# Shaping a nanobody against a bacterial pyridoxamine 5'-phosphate oxidase N-terminal domain-containing protein

Target sequence: MTRAELLAFLRMHRLAVVSTVHGGAPQAAVVGIAVSDNLEIIFDTLTTSRKYQNLRADPHAALAIGWDAEQTAQVEGVADFPSGAEHAACKQVYFAAWPDGPTRETWPNIGYVRIRPNWARLSDFGAMPARIEEMTLP

Starting nanobody (VHH) sequence: QVQLVESGGGLVQAGGSLRLSCAASGSTVSLDVTGWYRQAPGKERELVAAIGTGSDDEYYADSVKGRFTISRDNAKNTVYLQMNSLKPEDTAVYYCAALSDSRLRLYWGQGTQVTVSS

Co-folded model of the target and the binder:
Amino acid sequence: MTRAELLAFLRMHRLAVVSTVHGGAPQAAVVGIAVSDNLEIIFDTLTTSRKYQNLRADPHAALAIGWDAEQTAQVEGVADFPSGAEHAACKQVYFAAWPDGPTRETWPNIGYVRIRPNWARLSDFGAMPARIEEMTLP
Amino acid sequence: QVQLVESGGGLVQAGGSLRLSCAASGSTVSLDVTGWYRQAPGKERELVAAIGTGSDDEYYADSVKGRFTISRDNAKNTVYLQMNSLKPEDTAVYYCAALSDSRLRLYWGQGTQVTVSS
């Protein structure tokens, strides 16, 4: 699997399940995602949400992306919370995928999370033979 | 089924006051992050005020700052918009909106008419 193939698959999907950790226990939520050219996964959320506070305390995250047609991507990575110019760049990537994003940009408690992947697996059980491919990312 | 229910609209003379209320119907929907939009005839819907979870965590459009106050009563699970010193240009349908924690989607009420006569 190439980085370009992974990027193309991730960009076919608007939603992910993000798994976060709270005191050693997993928690999961659905988020709307955008994916940068550098395979960074960006979503907005409320800064008061469990997922946001969990990632502030422990930035390790796992994502499931795509679950239709016997195909799924699993992504593991580390969250950060961009500021300054990186914040503006992340917002532009997010708004390109989610045109309603600007309508809520000025609301209180809106935060943006960037997941920087370090591992991914693409599973395609619709293929003959089935494809299961992994890669380590920087 | 979740619905936001606005109340408190009506006809008022310029310089008068109204208080709008927003409550969630038949649900445990959180009003932790809630806002008021308005839409005048022929215009786009605009955010007027919003309230978050923190102390003093409020937003006001420049056109209403100093005249409108958003507040929350947690015991009643209700958000209010106190509108003072009303002007004819405040005439609009006012909509309550809340942000869903799941995918950050807006839930909308059906709106309440506010008419300010000169």

The site includes target strand residues D44, T45 and L46, helix residues K51, T103 and R104, and a loop carrying W107, P108 and N109. The starting binder surrounds target W107 with side chains from its framework and all three binding loops (CDRs).

All structures and binding outcomes here come from computation, not measurement. Numbering runs sequentially along each chain rather than following an antibody scheme.

## Design 1

Good or bad for binding: V to L at position 33 with L to H at position 104?

Prediction: Bad. In the starting binder, V33 in CDR1 touches target L46, W107 and N109, while L104 in CDR3 lies against target D44, T45, L46, R104 and I110. The double mutant cannot be placed reliably, and neither mutation can be blamed alone.

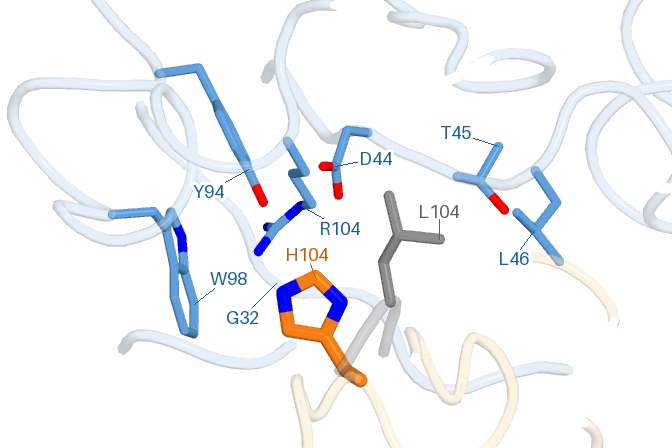
L to H at binder position 104, with the old side chain gray, the new one orange and target residues, including D44, L46 and R104, blue. Each close-up shows one of several predicted models, with close polar atoms joined by dashes; the description keeps to bonds found in a majority of the models.

## Design 2

Is L to T at position 106 a gain, a loss or neutral for binding?

Prediction: Neutral, so the starting design stays. This CDR3 residue trades packing against target W107 for hydrogen bonds to target R104 and, through its own backbone, target D100. Contacts also rearrange around target L46, and the gains and losses may cancel.

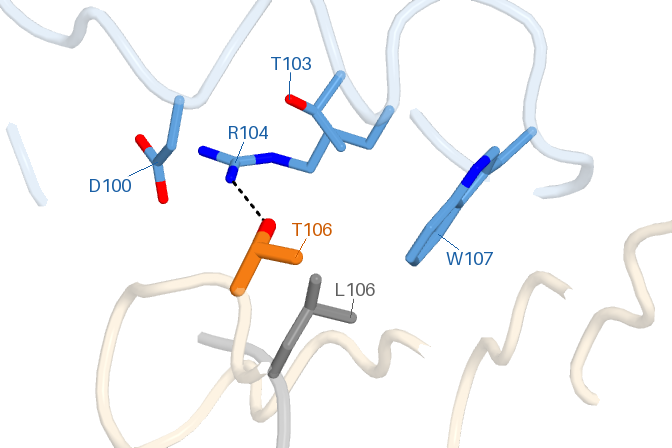
L to T at binder position 106, near target D100, T103, R104 and W107.

## Design 3

V to F at position 33: keep or toss?

Prediction: Toss; binding worsens. Valine fits against target L46, W107 and N109, whereas phenylalanine yields no dependable binding arrangement. Its rigid ring may be the wrong shape for this space.

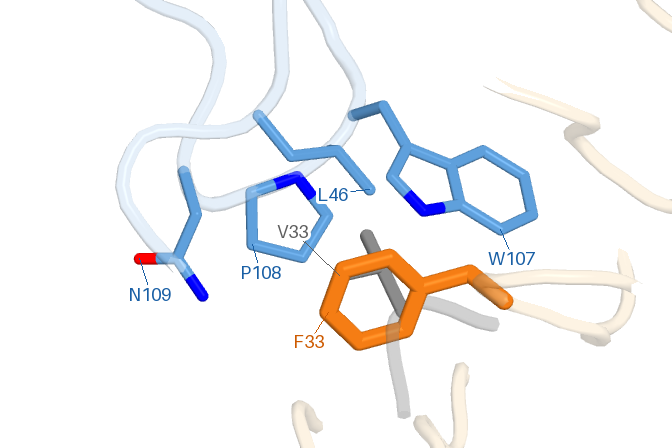
V to F at binder position 33, beside target L46, W107, P108 and N109.

## Design 4

True or false: Y to D at position 59 favors binding?

Prediction: False; it disfavors binding. The CDR2 tyrosine rests against target T106, and with aspartate the binder's placement becomes uncertain. A short, charged side chain probably cannot replace the ring's broad surface.

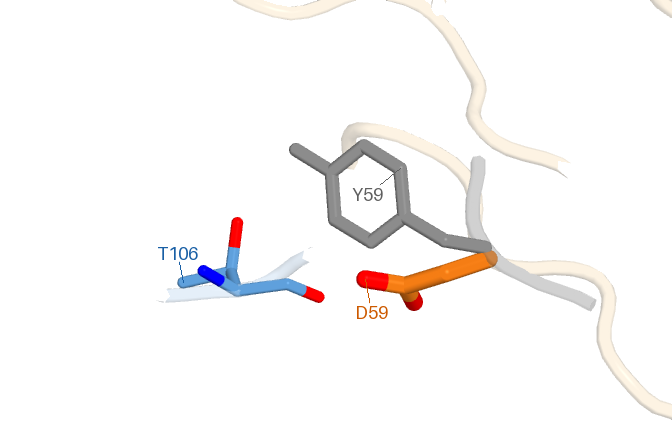
Y to D at binder position 59, next to target T106.

## Design 5

Does pairing D to G at position 56 with D to K at position 57 do anything to binding?

Prediction: Yes, it weakens it. In CDR2, D56 has no consistent target partner, while D57 hydrogen-bonds to target N109. Disturbing that bond or loosening the loop with glycine could matter, but no trustworthy complex emerges to support either idea.

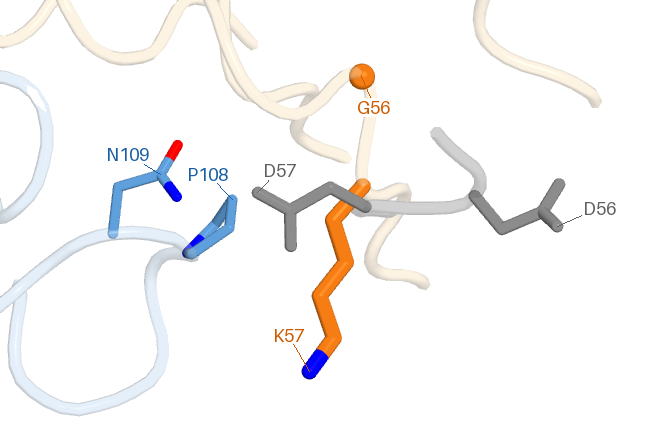
D to G at binder position 56 and D to K at 57, overlaid on the earlier pose near target P108 and N109.

## Design 6

After A to W at position 50 and D to L at position 101, how well does this nanobody bind?

Prediction: Probably far less well. Binder A50 in CDR2 sits against target W107 and P108, and D101 in CDR3 forms a salt bridge with target K51. Tryptophan may crowd the loop, and leucine cannot pair with a charge. The variant has no convincing fit, and the two effects cannot be separated.

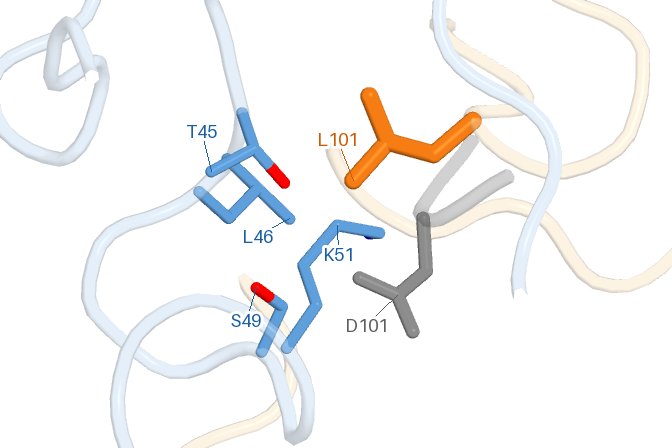
D to L at binder position 101, near target T45, L46, S49 and K51.

## Design 7

Good or bad for binding: V to M at position 33 with L to H at position 104?

Prediction: Good, and this becomes the best design so far. The binder shifts on the target. Its M33 touches target W107 and P108, giving up valine's contacts with L46 and N109. Binder H104 leaves the leucine's patch and hydrogen-bonds to the backbone of target V30 and G32, which a leucine side chain cannot do.

Binder Y37 also gains a hydrogen bond to target T106, while two bonds to target N109 disappear. Only position 33 differs from design 1, so methionine appears to suit this combination better than leucine.

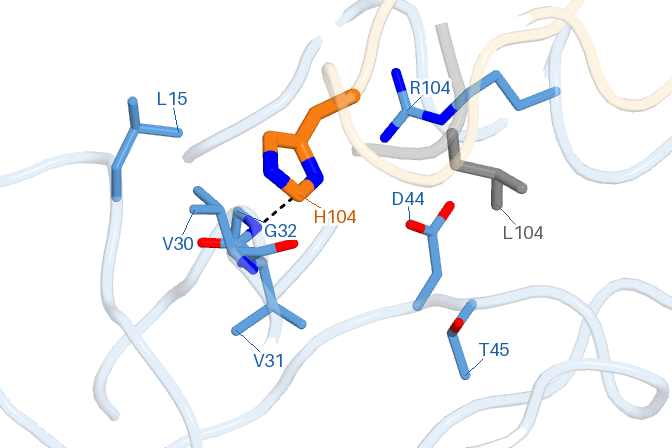
L to H at binder position 104, among target V30, V31, G32, D44 and T45.

## Design 8

Gain, loss or neutral: H to F at position 104?

Prediction: Loss. Phenylalanine lies against target L15, G32 and W98, and its backbone bonds to target R104, but histidine's bonds to the target backbone vanish. The added hydrophobic contact seems not to repay the loss of a polar ring.

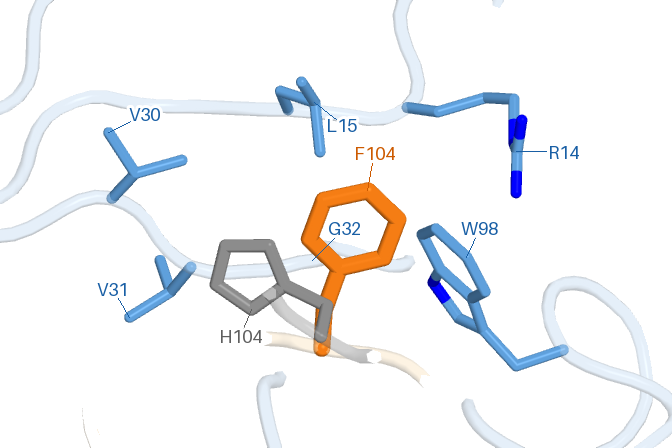
H to F at binder position 104, near target L15, V30, G32 and W98.

## Design 9

T to V at position 34 with G to P at position 35: keep or toss?

Prediction: Toss; binding worsens greatly. Both original CDR1 residues only graze target W107, and the mutant cannot be positioned with confidence. Such light contacts explain little, though proline might distort the backbone that supports neighboring binder residues.

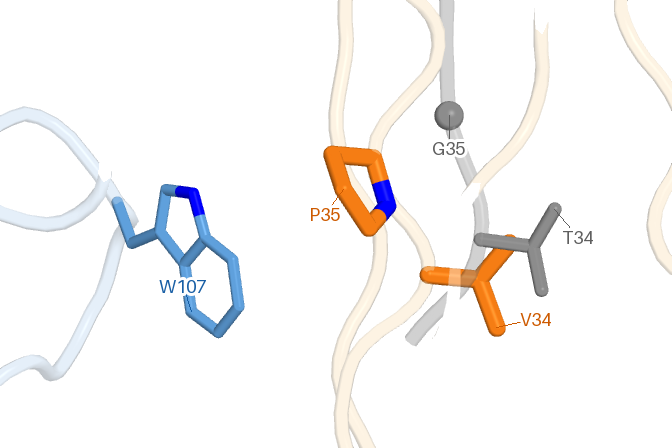
T to V at binder position 34 and G to P at 35, beside target W107.

## Design 10

True or false: in the best design so far, L to T at position 106 favors binding?

Prediction: True, by a wide margin, and the mutation is carried forward. Leucine presses against target R104 and W107, whereas threonine only brushes them, and binder L99 loses its contact with target R104. These contacts do not explain the gain. The same mutation is neutral in design 2, so a smaller, polar residue may suit the shifted interface better.

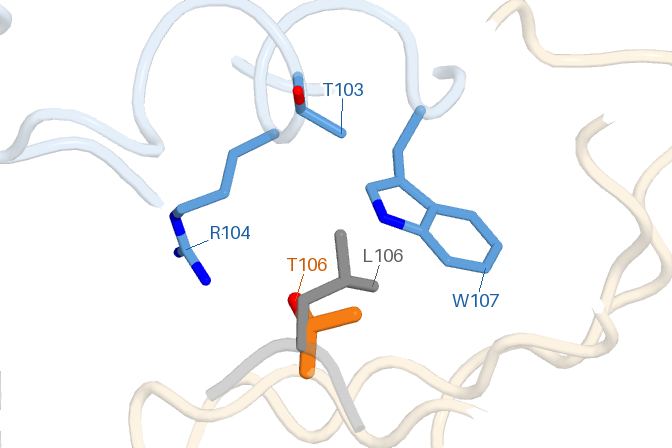
L to T at binder position 106, beside target T103, R104 and W107.

## Design 11

Does A to Q at position 98, together with D to N at position 101, affect binding at all?

Prediction: Yes, it weakens it sharply. Binder A98 in CDR3 hardly reaches target W107, but D101 hydrogen-bonds to target T45 and pairs with target K51. Asparagine removes the charge and glutamine adds bulk. Either could account for the lack of a reliable complex.

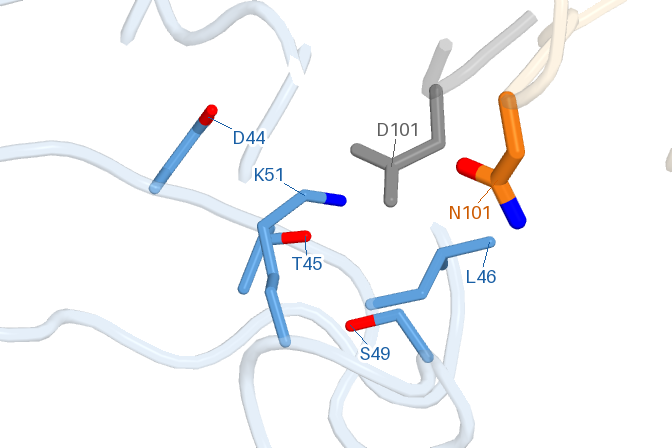
D to N at binder position 101, overlaid on the earlier pose near target T45, L46 and K51.

## Design 12

How well does the nanobody bind after L to S at position 99?

Prediction: Probably much less well. This CDR3 leucine spans target L46 and W107, while serine reaches only W107. Binder M33 picks up contact with target L46, but apparently cannot replace the hydrophobic bridge.

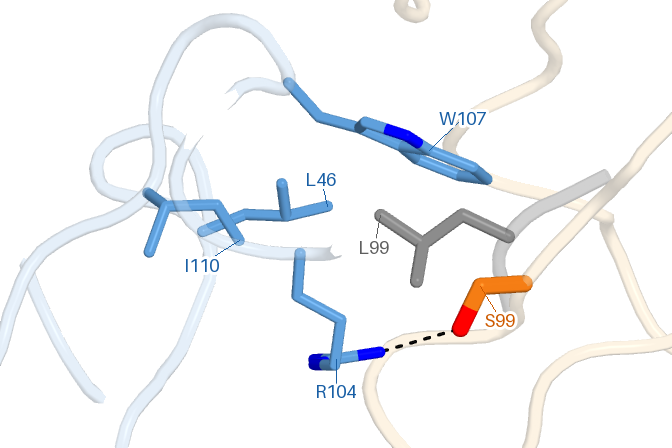
L to S at binder position 99, among target L46, R104, W107 and I110.

## Design 13

Good or bad for binding: G to A at position 35 with Y to D at position 59?

Prediction: Very bad. Binder A35 makes fuller contact with target W107 than glycine does, while binder A50 loses its contact there. At position 59, aspartate still touches target P108 but lacks tyrosine's hydrogen bond to target N109. Design 4 makes aspartate a suspect, although alanine may contribute.

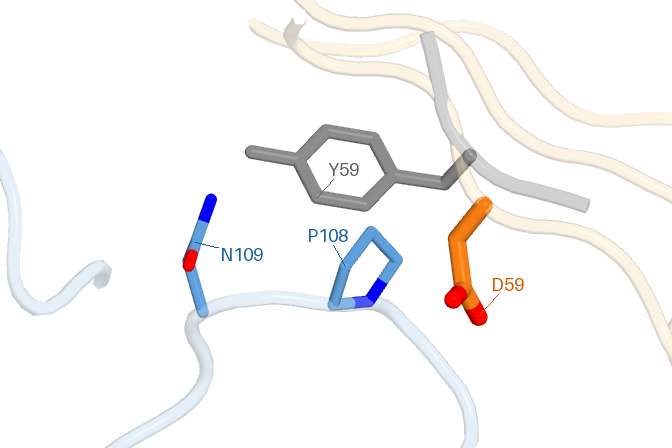
Y to D at binder position 59, beside target P108 and N109.

## Design 14

Is D to F at position 101 a gain, a loss or neutral?

Prediction: A large loss. Phenylalanine contacts target D44, T45, L46 and I110, but forfeits the hydrogen bond to T45 and the salt bridge to K51. Binder Y37 also loses its hold on target T103. Charge pairing and hydrogen bonding seem to matter more here than extra surface.

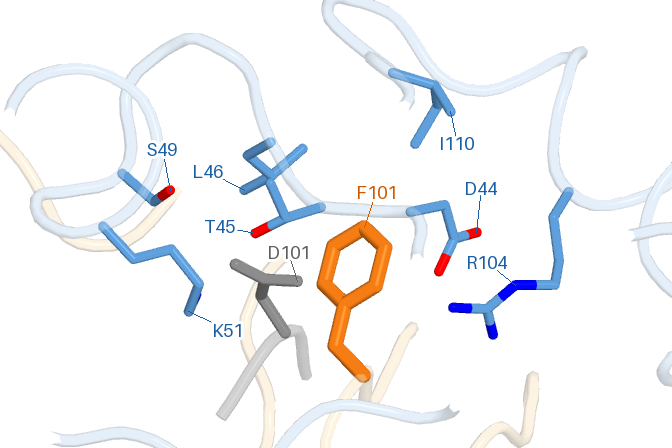
D to F at binder position 101, near target D44, T45, L46, K51 and I110.

## Design 15

M to L at position 33: keep or toss?

Prediction: Keep; binding improves. Both side chains touch target W107 and P108, so the contacts offer no explanation, though leucine may fill the space with less flexibility to lose. This sequence differs from design 1 only by threonine at binder position 106, suggesting that leucine's value depends on that background.

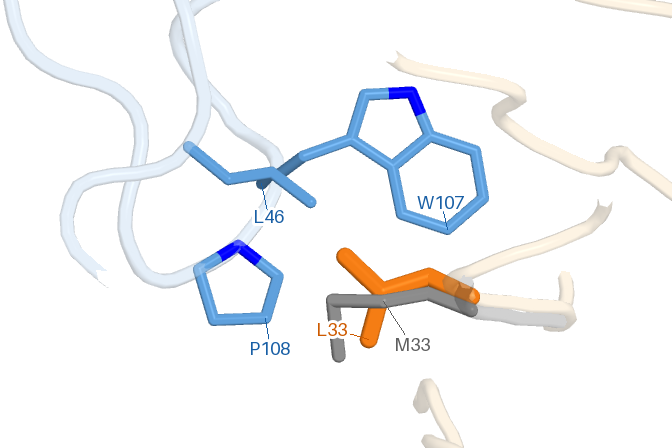
M to L at binder position 33, beside target L46, W107 and P108.

## Design 16

True or false: Y to N at position 59 with A to G at position 97 favors binding?

Prediction: False; it strongly disfavors binding. Binder N59 keeps contact with target P108 but loses the bond to target N109. In CDR3, glycine removes the methyl group that rests against target W107. Both mutations thin the contact with this loop, and their separate costs are unknown.

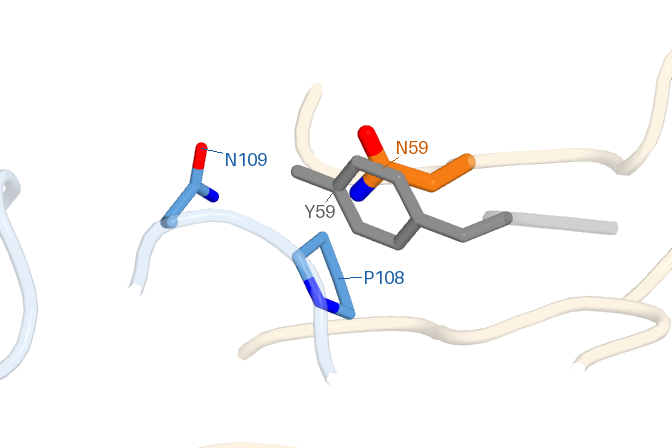
Y to N at binder position 59, near target P108 and N109.

## Which design comes out best?

Design 15 is predicted to bind far better than the start, and its interface is modelled with confidence. It carries V to L at position 33, L to H at position 104 and L to T at position 106.

Final sequence: QVQLVESGGGLVQAGGSLRLSCAASGSTVSLDLTGWYRQAPGKERELVAAIGTGSDDEYYADSVKGRFTISRDNAKNTVYLQMNSLKPEDTAVYYCAALSDSRHRTYWGQGTQVTVSS

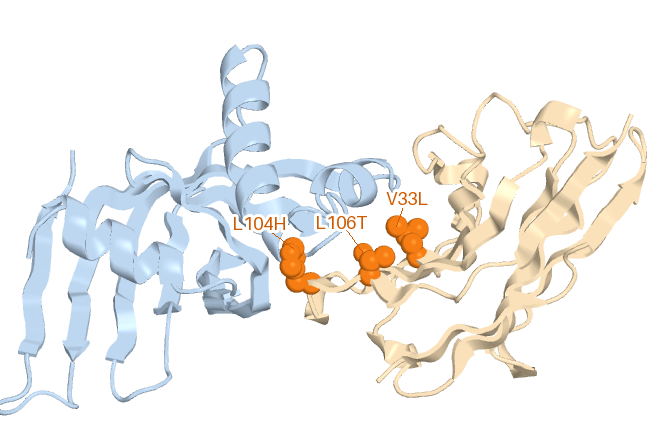
The final complex, with the target pale blue, the binder pale orange and side chains that differ from the start as orange spheres.

## What does this target want from a binder?

The predictions favor a snug, mostly hydrophobic cradle for target W107, built from binder L33, Y37, L47, A50, A97 and L99. Leucine at binder position 99 also reaches target L46. Tyrosines combine packing with hydrogen bonds, binder Y37 around target T103, T106 and W107, and binder Y59 at target P108 and N109.

Further along CDR3, they favor polar side chains. Binder D101 bonds to target T45 and pairs with K51. In the final model, binder H104 hydrogen-bonds to target Y94 and R104, and binder T106 also bonds to target R104. Binder positions 33, 104 and 106 are best chosen together.

The predictions argue against phenylalanine at binder positions 33, 101 or 104, serine at 99 and aspartate at 59. Less certainly, because the evidence comes from paired mutations, they favor retaining binder D57 and leaving the small residues at 35, 50, 97 and 98 unchanged.